The target was a DUF7448 domain-containing protein, with the sequence: MYKHASISDLLGKTIKQITGLEAGSDSVDFECEDGSLFRMYHQQDCCESVSINDIEGDTSDLVGQPLVVAEDVSSEDFPAPPGYYVESYTWTFYRLATAKGFVVIRWLGESNGYYSESVDFSRIN

The starting design was a 76-residue helical minibinder, with the sequence: PPGEPLTPRQEGLVAIFAALLAAYKAENGQYPSENEALERFYDFLEANGIDQMDEEEEKVVWRAVKRVWKAAKRAQ

The two are predicted to dock like this:
Amino acid sequence: MYKHASISDLLGKTIKQITGLEAGSDSVDFECEDGSLFRMYHQQDCCESVSINDIEGDTSDLVGQPLVVAEDVSSEDFPAPPGYYVESYTWTFYRLATAKGFVVIRWLGESNGYYSESVDFSRIN
Amino acid sequence: PPGEPLTPRQEGLVAIFAALLAAYKAENGQYPSENEALERFYDFLEANGIDQMDEEEEKVVWRAVKRVWKAAKRAQ
């Protein structure tokens, strides 16, 4: 059962396991030690492409200690990806951190301008 | 491209979302981000005792409401 959530709902939670956190992925599951399960993903329409472009930091740093940073920002104002033309795009950056380290997850959404290019975040249990 | 046909309940859900979007614009002078719009939508459903969507209904409804949001942002 999905319920819309904010990335900040992860603040203070200790993540036990992360599944799918890698470049090219379009769905990531965060399993917290308290039993909560969250999904960072894109609910697909037909004609857009939304996935993780790149990840900065060591993702293993996010596991085993409470998150002290959990925030996102998205913008159509950031530069387009180099090397090709795209009619419409949106960057969504997630900044997550524990005492071990900082991770930045950069999603890129692309479309012809008529479809959502945003990233969704839901509690799924 | 066309989506799945909506049931009368789902048409009602989309109409609620559109109304909330219009109310936000009237109050703030601009449309919210997609995530803020979805958050306000879910808060409204819960506050008014409207039955939760399961995963299958959510896919259909989110497709429709995200198109409504995108159309609003394009016109802004």
């Amino acid at each position: 059962m999905y319920k819309h959530a904010s990335i900040s709902d992860l603040l203070g939670k200790t993540i036990k396991q992360i599944t799918g956190l890698e470049a090219g992925s379009d769905s990531v599951d965060f399993e917290c030690e308290d039993g909560s399960l969250f999904r960072m993903y894109h609910q697909q329409d037909c004609c857009e492409s939304v996935s993780i472009n790149d990840i900065e930091g060591d993702t293993s740093d996010l596991v085993g200690q409470p998150l002290v940073v959990a925030e996102d920002v998205s913008s159509e104002d950031f530069p387009a990806p180099p090397g090709y033309y795209v009619e419409s795009y949106t960057w969504t950056f997630y900044r997550l951190a524990t005492a071990k380290g900082f991770v930045v997850i950069r999603w890129l959404g692309e479309s012809n301008g008529y479809y959502s290019e945003s990233v969704d975040f839901s509690r799924i249990n | 491209p066309p989506g799945e046909p909506l049931t009368p309940r789902q048409e009602g859900l989309v109409a609620i979302f559109a109304a909330l979007l219009a109310a936000y614009k009237a109050e703030n002078g601009q449309y919210p981000s997609e995530n803020e719009a979805l958050e306000r939508f879910y808060d409204f459903l819960e506050a008014n005792g409207i039955d939760q969507m399961d995963e299958e209904e959510e896919k259909v409804v989110w497709r429709a409401v995200k198109r409504v949001w995108k159309a609003a942002k394009r016109a802004q």

The site consisted mainly of three target loops, M1–H4, H42–C47 and G113–S118, together with strand residues including D120 and S122. The binder's third helix reached all three loops, while its second helix lay chiefly against target K3 and H4. All structures and binding outcomes described here were predictions drawn from modelled interfaces, and none was measured. Each design was compared with its parent sequence, the best obtained up to that point.

## Design 1: E58→Y

The E58→Y variant was predicted to bind far more tightly than the starting sequence. In the third helix, the glutamate had touched only target Y2. The tyrosine lay against target Y2, K3 and H4 and hydrogen-bonded to S122, although binder N35 lost its hold on H4. A ring with a polar tip plausibly suited a position between loop and strand. The mutation was carried forward.

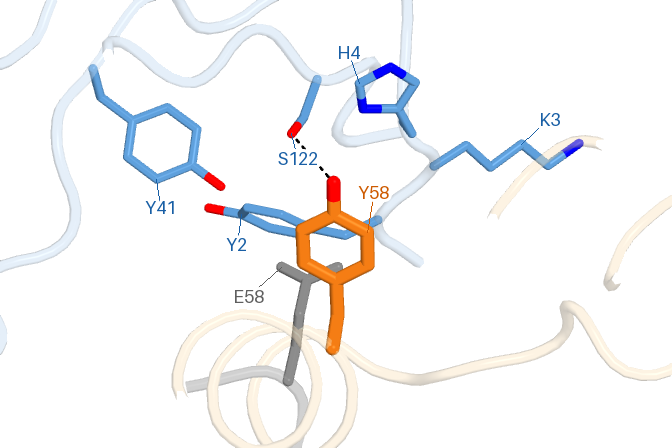
E58→Y beside target Y2, K3, H4 and S122, with the old side chain in gray, the new one in orange and target residues in blue. These views use one predicted model apiece and draw its polar contacts as dashes; the text follows the consensus of the predictions, so the two can differ.

## Design 2: E55→F

For the binder carrying E55→F, computed association was strongly disfavored relative to the parent sequence. Both side chains rested on target Y2 from the third helix, but with phenylalanine, binder Y58 lost target K3 and H4, and binder K59 lost Y2. The added ring may have disturbed its neighbours. Glutamate was retained.

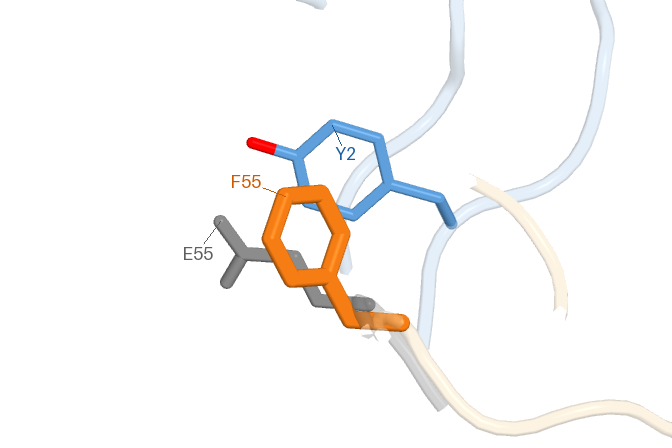
E55→F beside target Y2.

## Design 3: E39→D

With E39→D, the binder was expected to bind about as tightly as before. This second-helix glutamate had only grazed target H4 and S6. The shorter aspartate formed a hydrogen bond to H4, which brought no evident advantage, and the mutation was not kept.

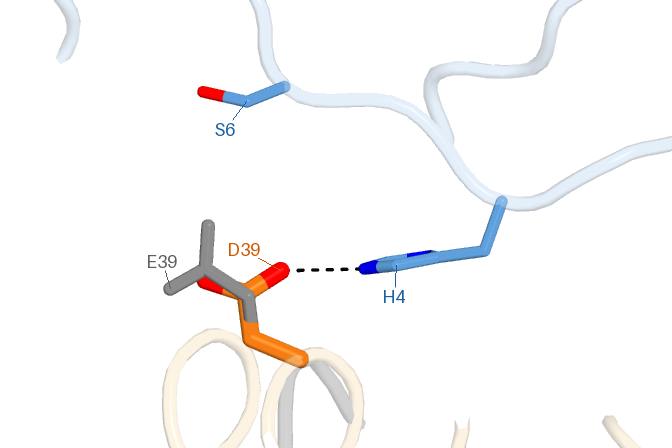
E39→D near target H4 and S6.

## Design 4: K59→A

For K59→A, predicted binding rose. The third-helix lysine had contacted target Y2 and Q43, with a backbone hydrogen bond to Q43, whereas alanine scarcely reached Q43. Binder Y58 lost target K3 and H4, but binder P1 gained target C47 and binder R63 gained target Q44. Removing a long side chain may have let the binder settle toward the Q44–C47 stretch. A59 joined Y58 in the parent sequence.

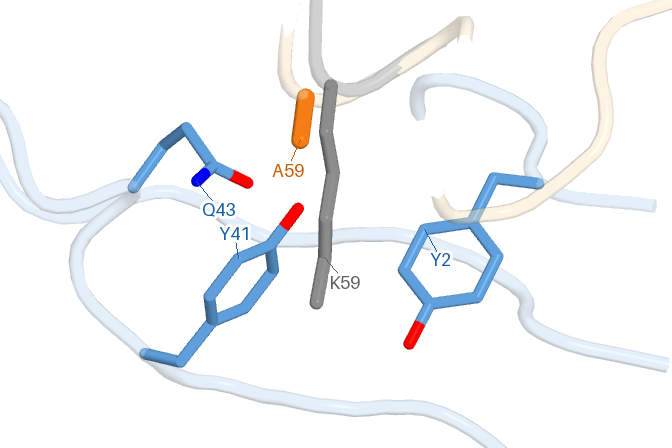
K59→A with target Y2, Y41 and Q43.

## Design 5: E39→D

Tried again alongside A59, E39→D left modelled binding about the same. Once more, a marginal contact with target H4 became a hydrogen bond. Either acidic side chain appeared adequate here, and E39 remained.

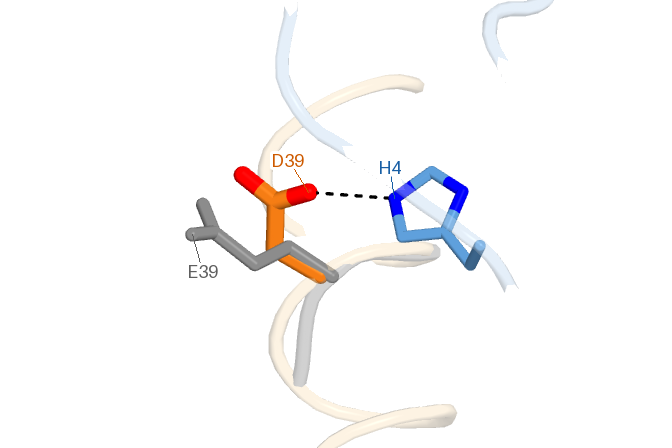
E39→D beside target H4.

## Design 6: Y58→F

The prediction for Y58→F was much weaker binding. The tyrosine had leaned on target Y2 and hydrogen-bonded to target S122, and phenylalanine lacks its hydroxyl. This suggested that the polar tip mattered, but the variant could not be placed reliably on the target, so the structural cause stayed uncertain. Tyrosine was kept.

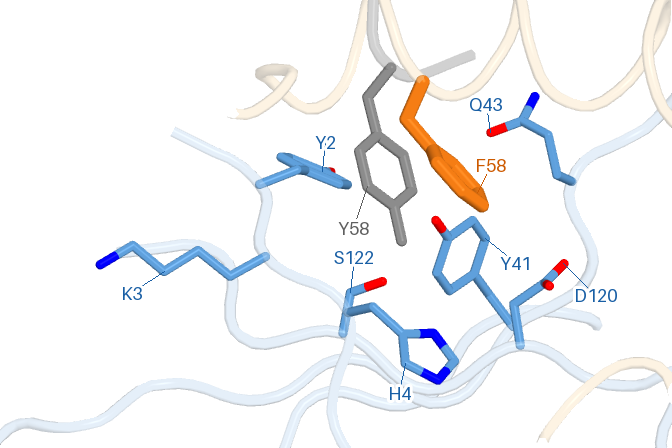
Y58→F laid onto the parent's pose, with target residues including Y2, H4, D120 and S122.

## Design 7: R63→T

The R63→T variant was predicted to bind less tightly than the parent sequence. From the third helix, arginine had extended along target Q44 and D45. Threonine touched only D45, and binder P1 also lost target C47. The short, branched side chain probably covered too little of this loop, and it was not adopted.

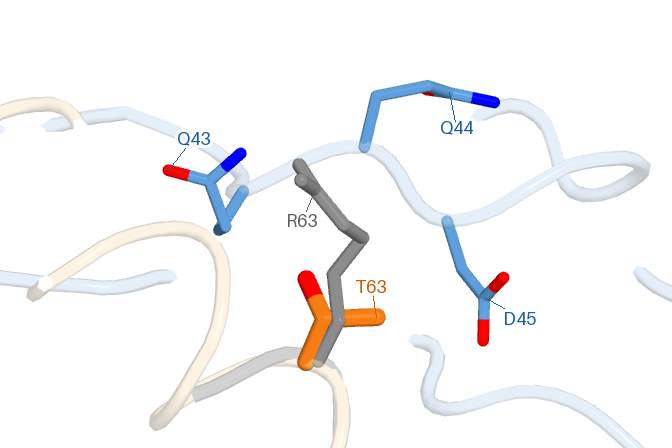
R63→T beside target Q43, Q44 and D45.

## Design 8: K66→F

For the binder carrying K66→F, modelled association was strongly disfavored. This third-helix lysine had contacted target S116, hydrogen-bonded to S118 and formed a salt bridge with D120. Phenylalanine lay against target Y115 and S116 but could make neither polar interaction, and binder P1 left target C46 and C47. New contacts from binder Y58 to target H4 and D120 apparently did not compensate. Lysine stayed.

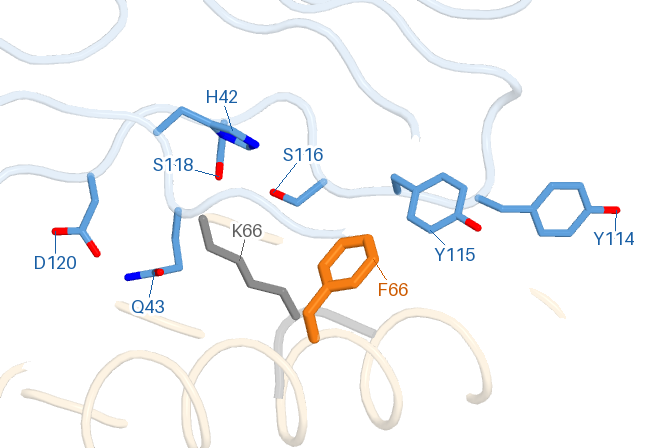
K66→F among target residues including Y115, S116, S118 and D120.

## Design 9: P1→N

With P1→N, the binder was expected to bind less tightly. The proline in its N-terminal loop had rested against target C46 and C47. Asparagine found no stable partner, and binder R63 lost target Q44. The compact, nonpolar ring probably matched the cysteines better than an amide did, and P1 was retained.

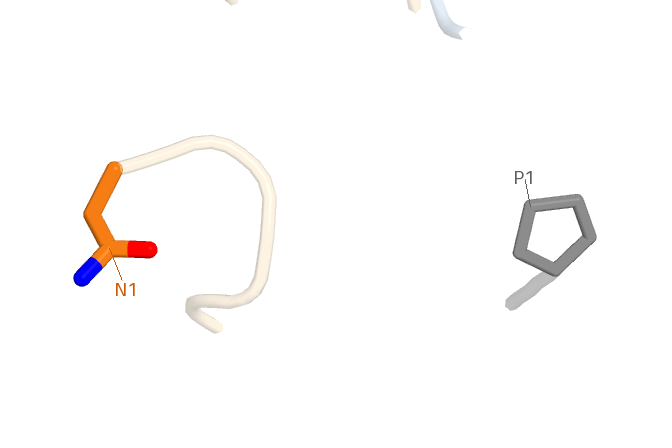
P1→N with the old binder laid onto the new pose and no target residue near enough to draw.

## Design 10: K66→R

For K66→R, predicted binding fell sharply. Arginine reproduced the lysine's interactions with target S116, S118 and D120, and further contacts appeared elsewhere, including a hydrogen bond from binder E55 to target Y2. The contacts did not explain the loss, but positive charge alone was evidently insufficient. The parent sequence was unchanged.

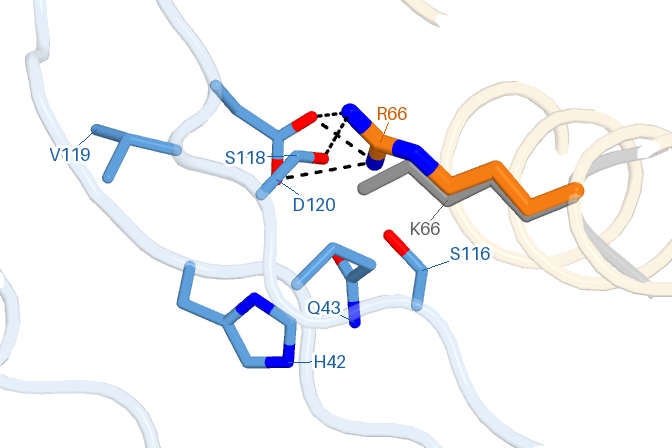
K66→R among target residues including S116, S118 and D120.

## Design 11: M53→I

M53→I made modelled binding much worse. In the loop before the third helix, the methionine's backbone had hydrogen-bonded to the backbone of target Y2, whereas isoleucine only brushed target M1 and Y2. Branching close to the main chain may have hindered that pairing. Methionine was kept.

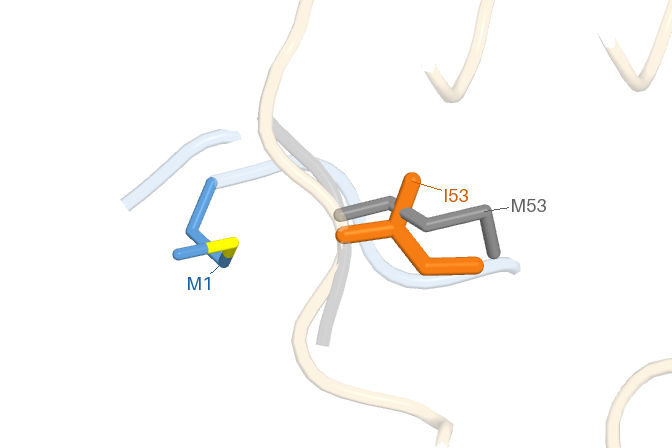
M53→I beside target M1.

## Design 12: Y42→D

The prediction for Y42→D was little or no change in binding. The second-helix tyrosine had lain across target K3 and H4. Aspartate kept the H4 contact and formed a salt bridge with K3, as did binder E46 and D51, while contacts with target Q44 and C47 lapsed. These gains and losses may have cancelled, and the mutation was not carried forward.

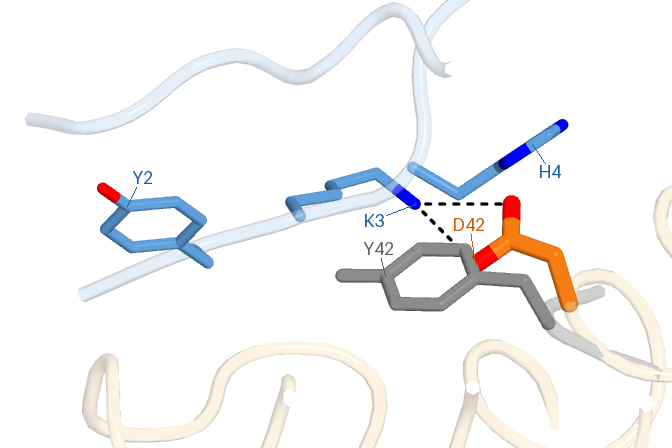
Y42→D with target Y2, K3 and H4.

## Design 13: Y42→L

The Y42→L variant was predicted to bind far less tightly than the parent sequence. Like tyrosine, leucine touched target K3 and H4, and binder E46 and D51 again gained salt bridges to K3, so the contacts offered no clear cause. A wholly nonpolar side chain may have been a poor neighbour for lysine and histidine. Y42 remained.

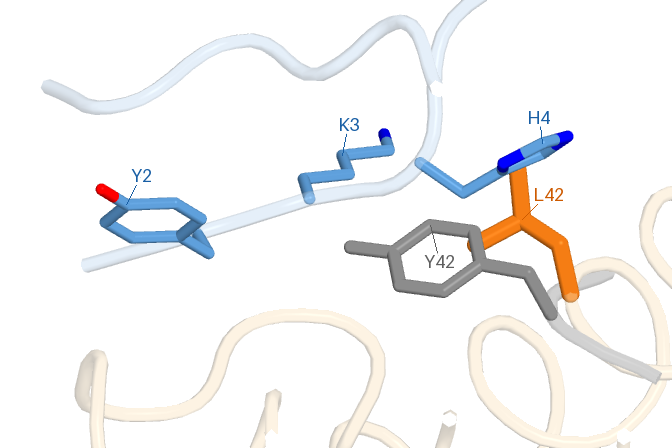
Y42→L with target Y2, K3 and H4.

## Design 14: E55→F

For the binder carrying E55→F, now alongside A59, computed association was disfavored. Phenylalanine again preserved the glutamate's contact with target Y2, but binder M53 lost its backbone hydrogen bond to that residue. In both backgrounds, the ring seemed to unsettle nearby contacts with the target's N-terminus. It was not adopted.

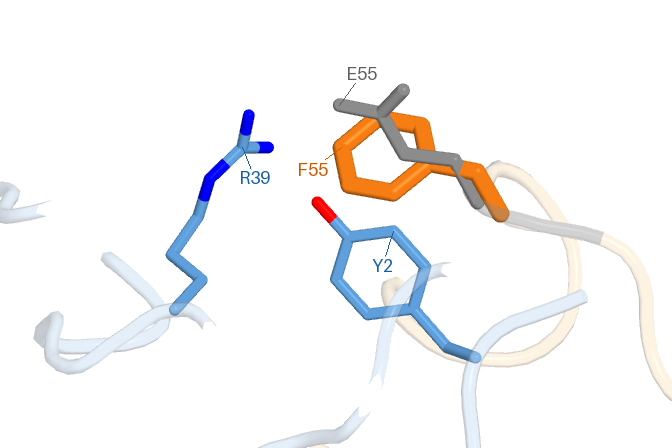
E55→F near target Y2 and R39.

## Design 15: W62→L

With W62→L, the binder was expected to bind more tightly. In the parent sequence, this third-helix tryptophan had touched target H4, whereas leucine nestled against target Q43 and D120. Binder Y58 regained target K3 and H4, and binder D51 formed a salt bridge with K3, although binder Y42 lost its K3 contact. The smaller side chain plausibly left more room for Y58. The mutation was carried forward.

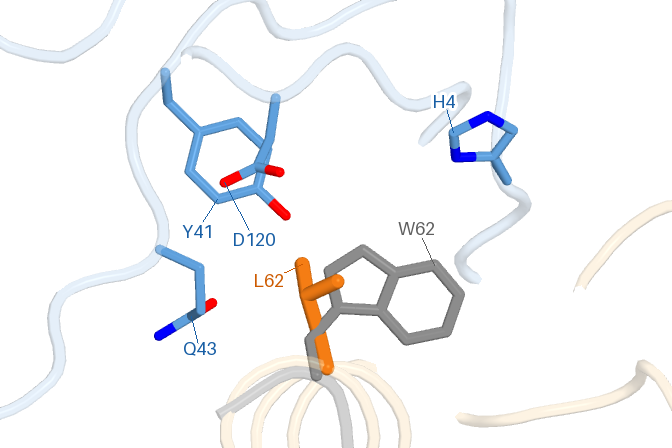
W62→L with target H4, Y41, Q43 and D120.

## Design 16: Y42→R

For Y42→R, predicted binding held about level. Arginine kept the tyrosine's contact with target H4 and added a hydrogen bond to its backbone, while binder N35 and L38 also engaged H4. Possibly offsetting this, binder Y58 lost target H4 and S122, and binder E34 approached the like-charged target D120. The parent sequence kept Y42.

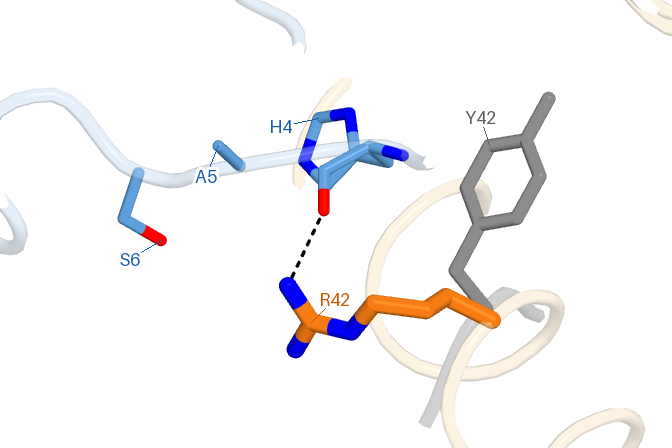
Y42→R beside target H4, A5 and S6.

## Design 17: R67→N

R67→N made modelled binding much worse. The third-helix arginine had formed a salt bridge with target D45, which the shorter, neutral asparagine hardly reached. Binder P1 also lost target C46 and Y115, and binder R74 no longer nestled against target G113. The charge pair may therefore have steadied this whole end of the interface. Arginine was retained.

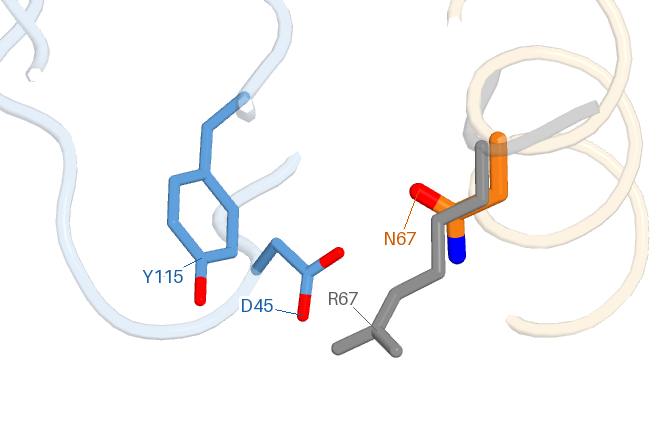
R67→N near target D45 and Y115.

## The resulting interface

The best design overall combined E58→Y, K59→A and W62→L, giving the sequence: PPGEPLTPRQEGLVAIFAALLAAYKAENGQYPSENEALERFYDFLEANGIDQMDEEEYAVVLRAVKRVWKAAKRAQ

It was predicted to bind far better than the starting design, and its interface was modelled with confidence.

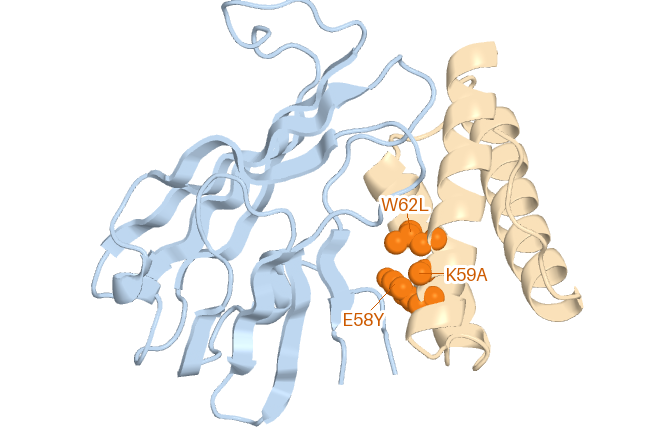
The whole final complex, with the target in pale blue, the binder in pale orange and the side chains that differ from the start as orange spheres.

Taken together, the predictions favored a binder whose third helix carried most of the interface. They preferred tyrosine at 58, facing target Y2–H4 and S122, over glutamate or phenylalanine, although Y42→R lost the S122 hydrogen bond without a net penalty. Beside it, they favored a small residue at 59 and a medium-sized aliphatic one at 62. The target's acidic residues were best met by long, basic side chains: arginines at 63 and 67 for D45, and lysine at 66 for D120. Binder E34, K70 and R74 contacted the target's G113–S118 loop but were never varied.

Around this core, the predictions favored proline at binder position 1, methionine at 53 and glutamate at 55. Position 39 accepted either acid, and position 42 accepted tyrosine, aspartate or arginine, all of which bear a polar group. The changes they argued against were leucine at 42, isoleucine at 53, phenylalanine at 55 or 58, an amide at 1, short neutral residues at 63 or 67, and replacement of K66 by phenylalanine or even by arginine.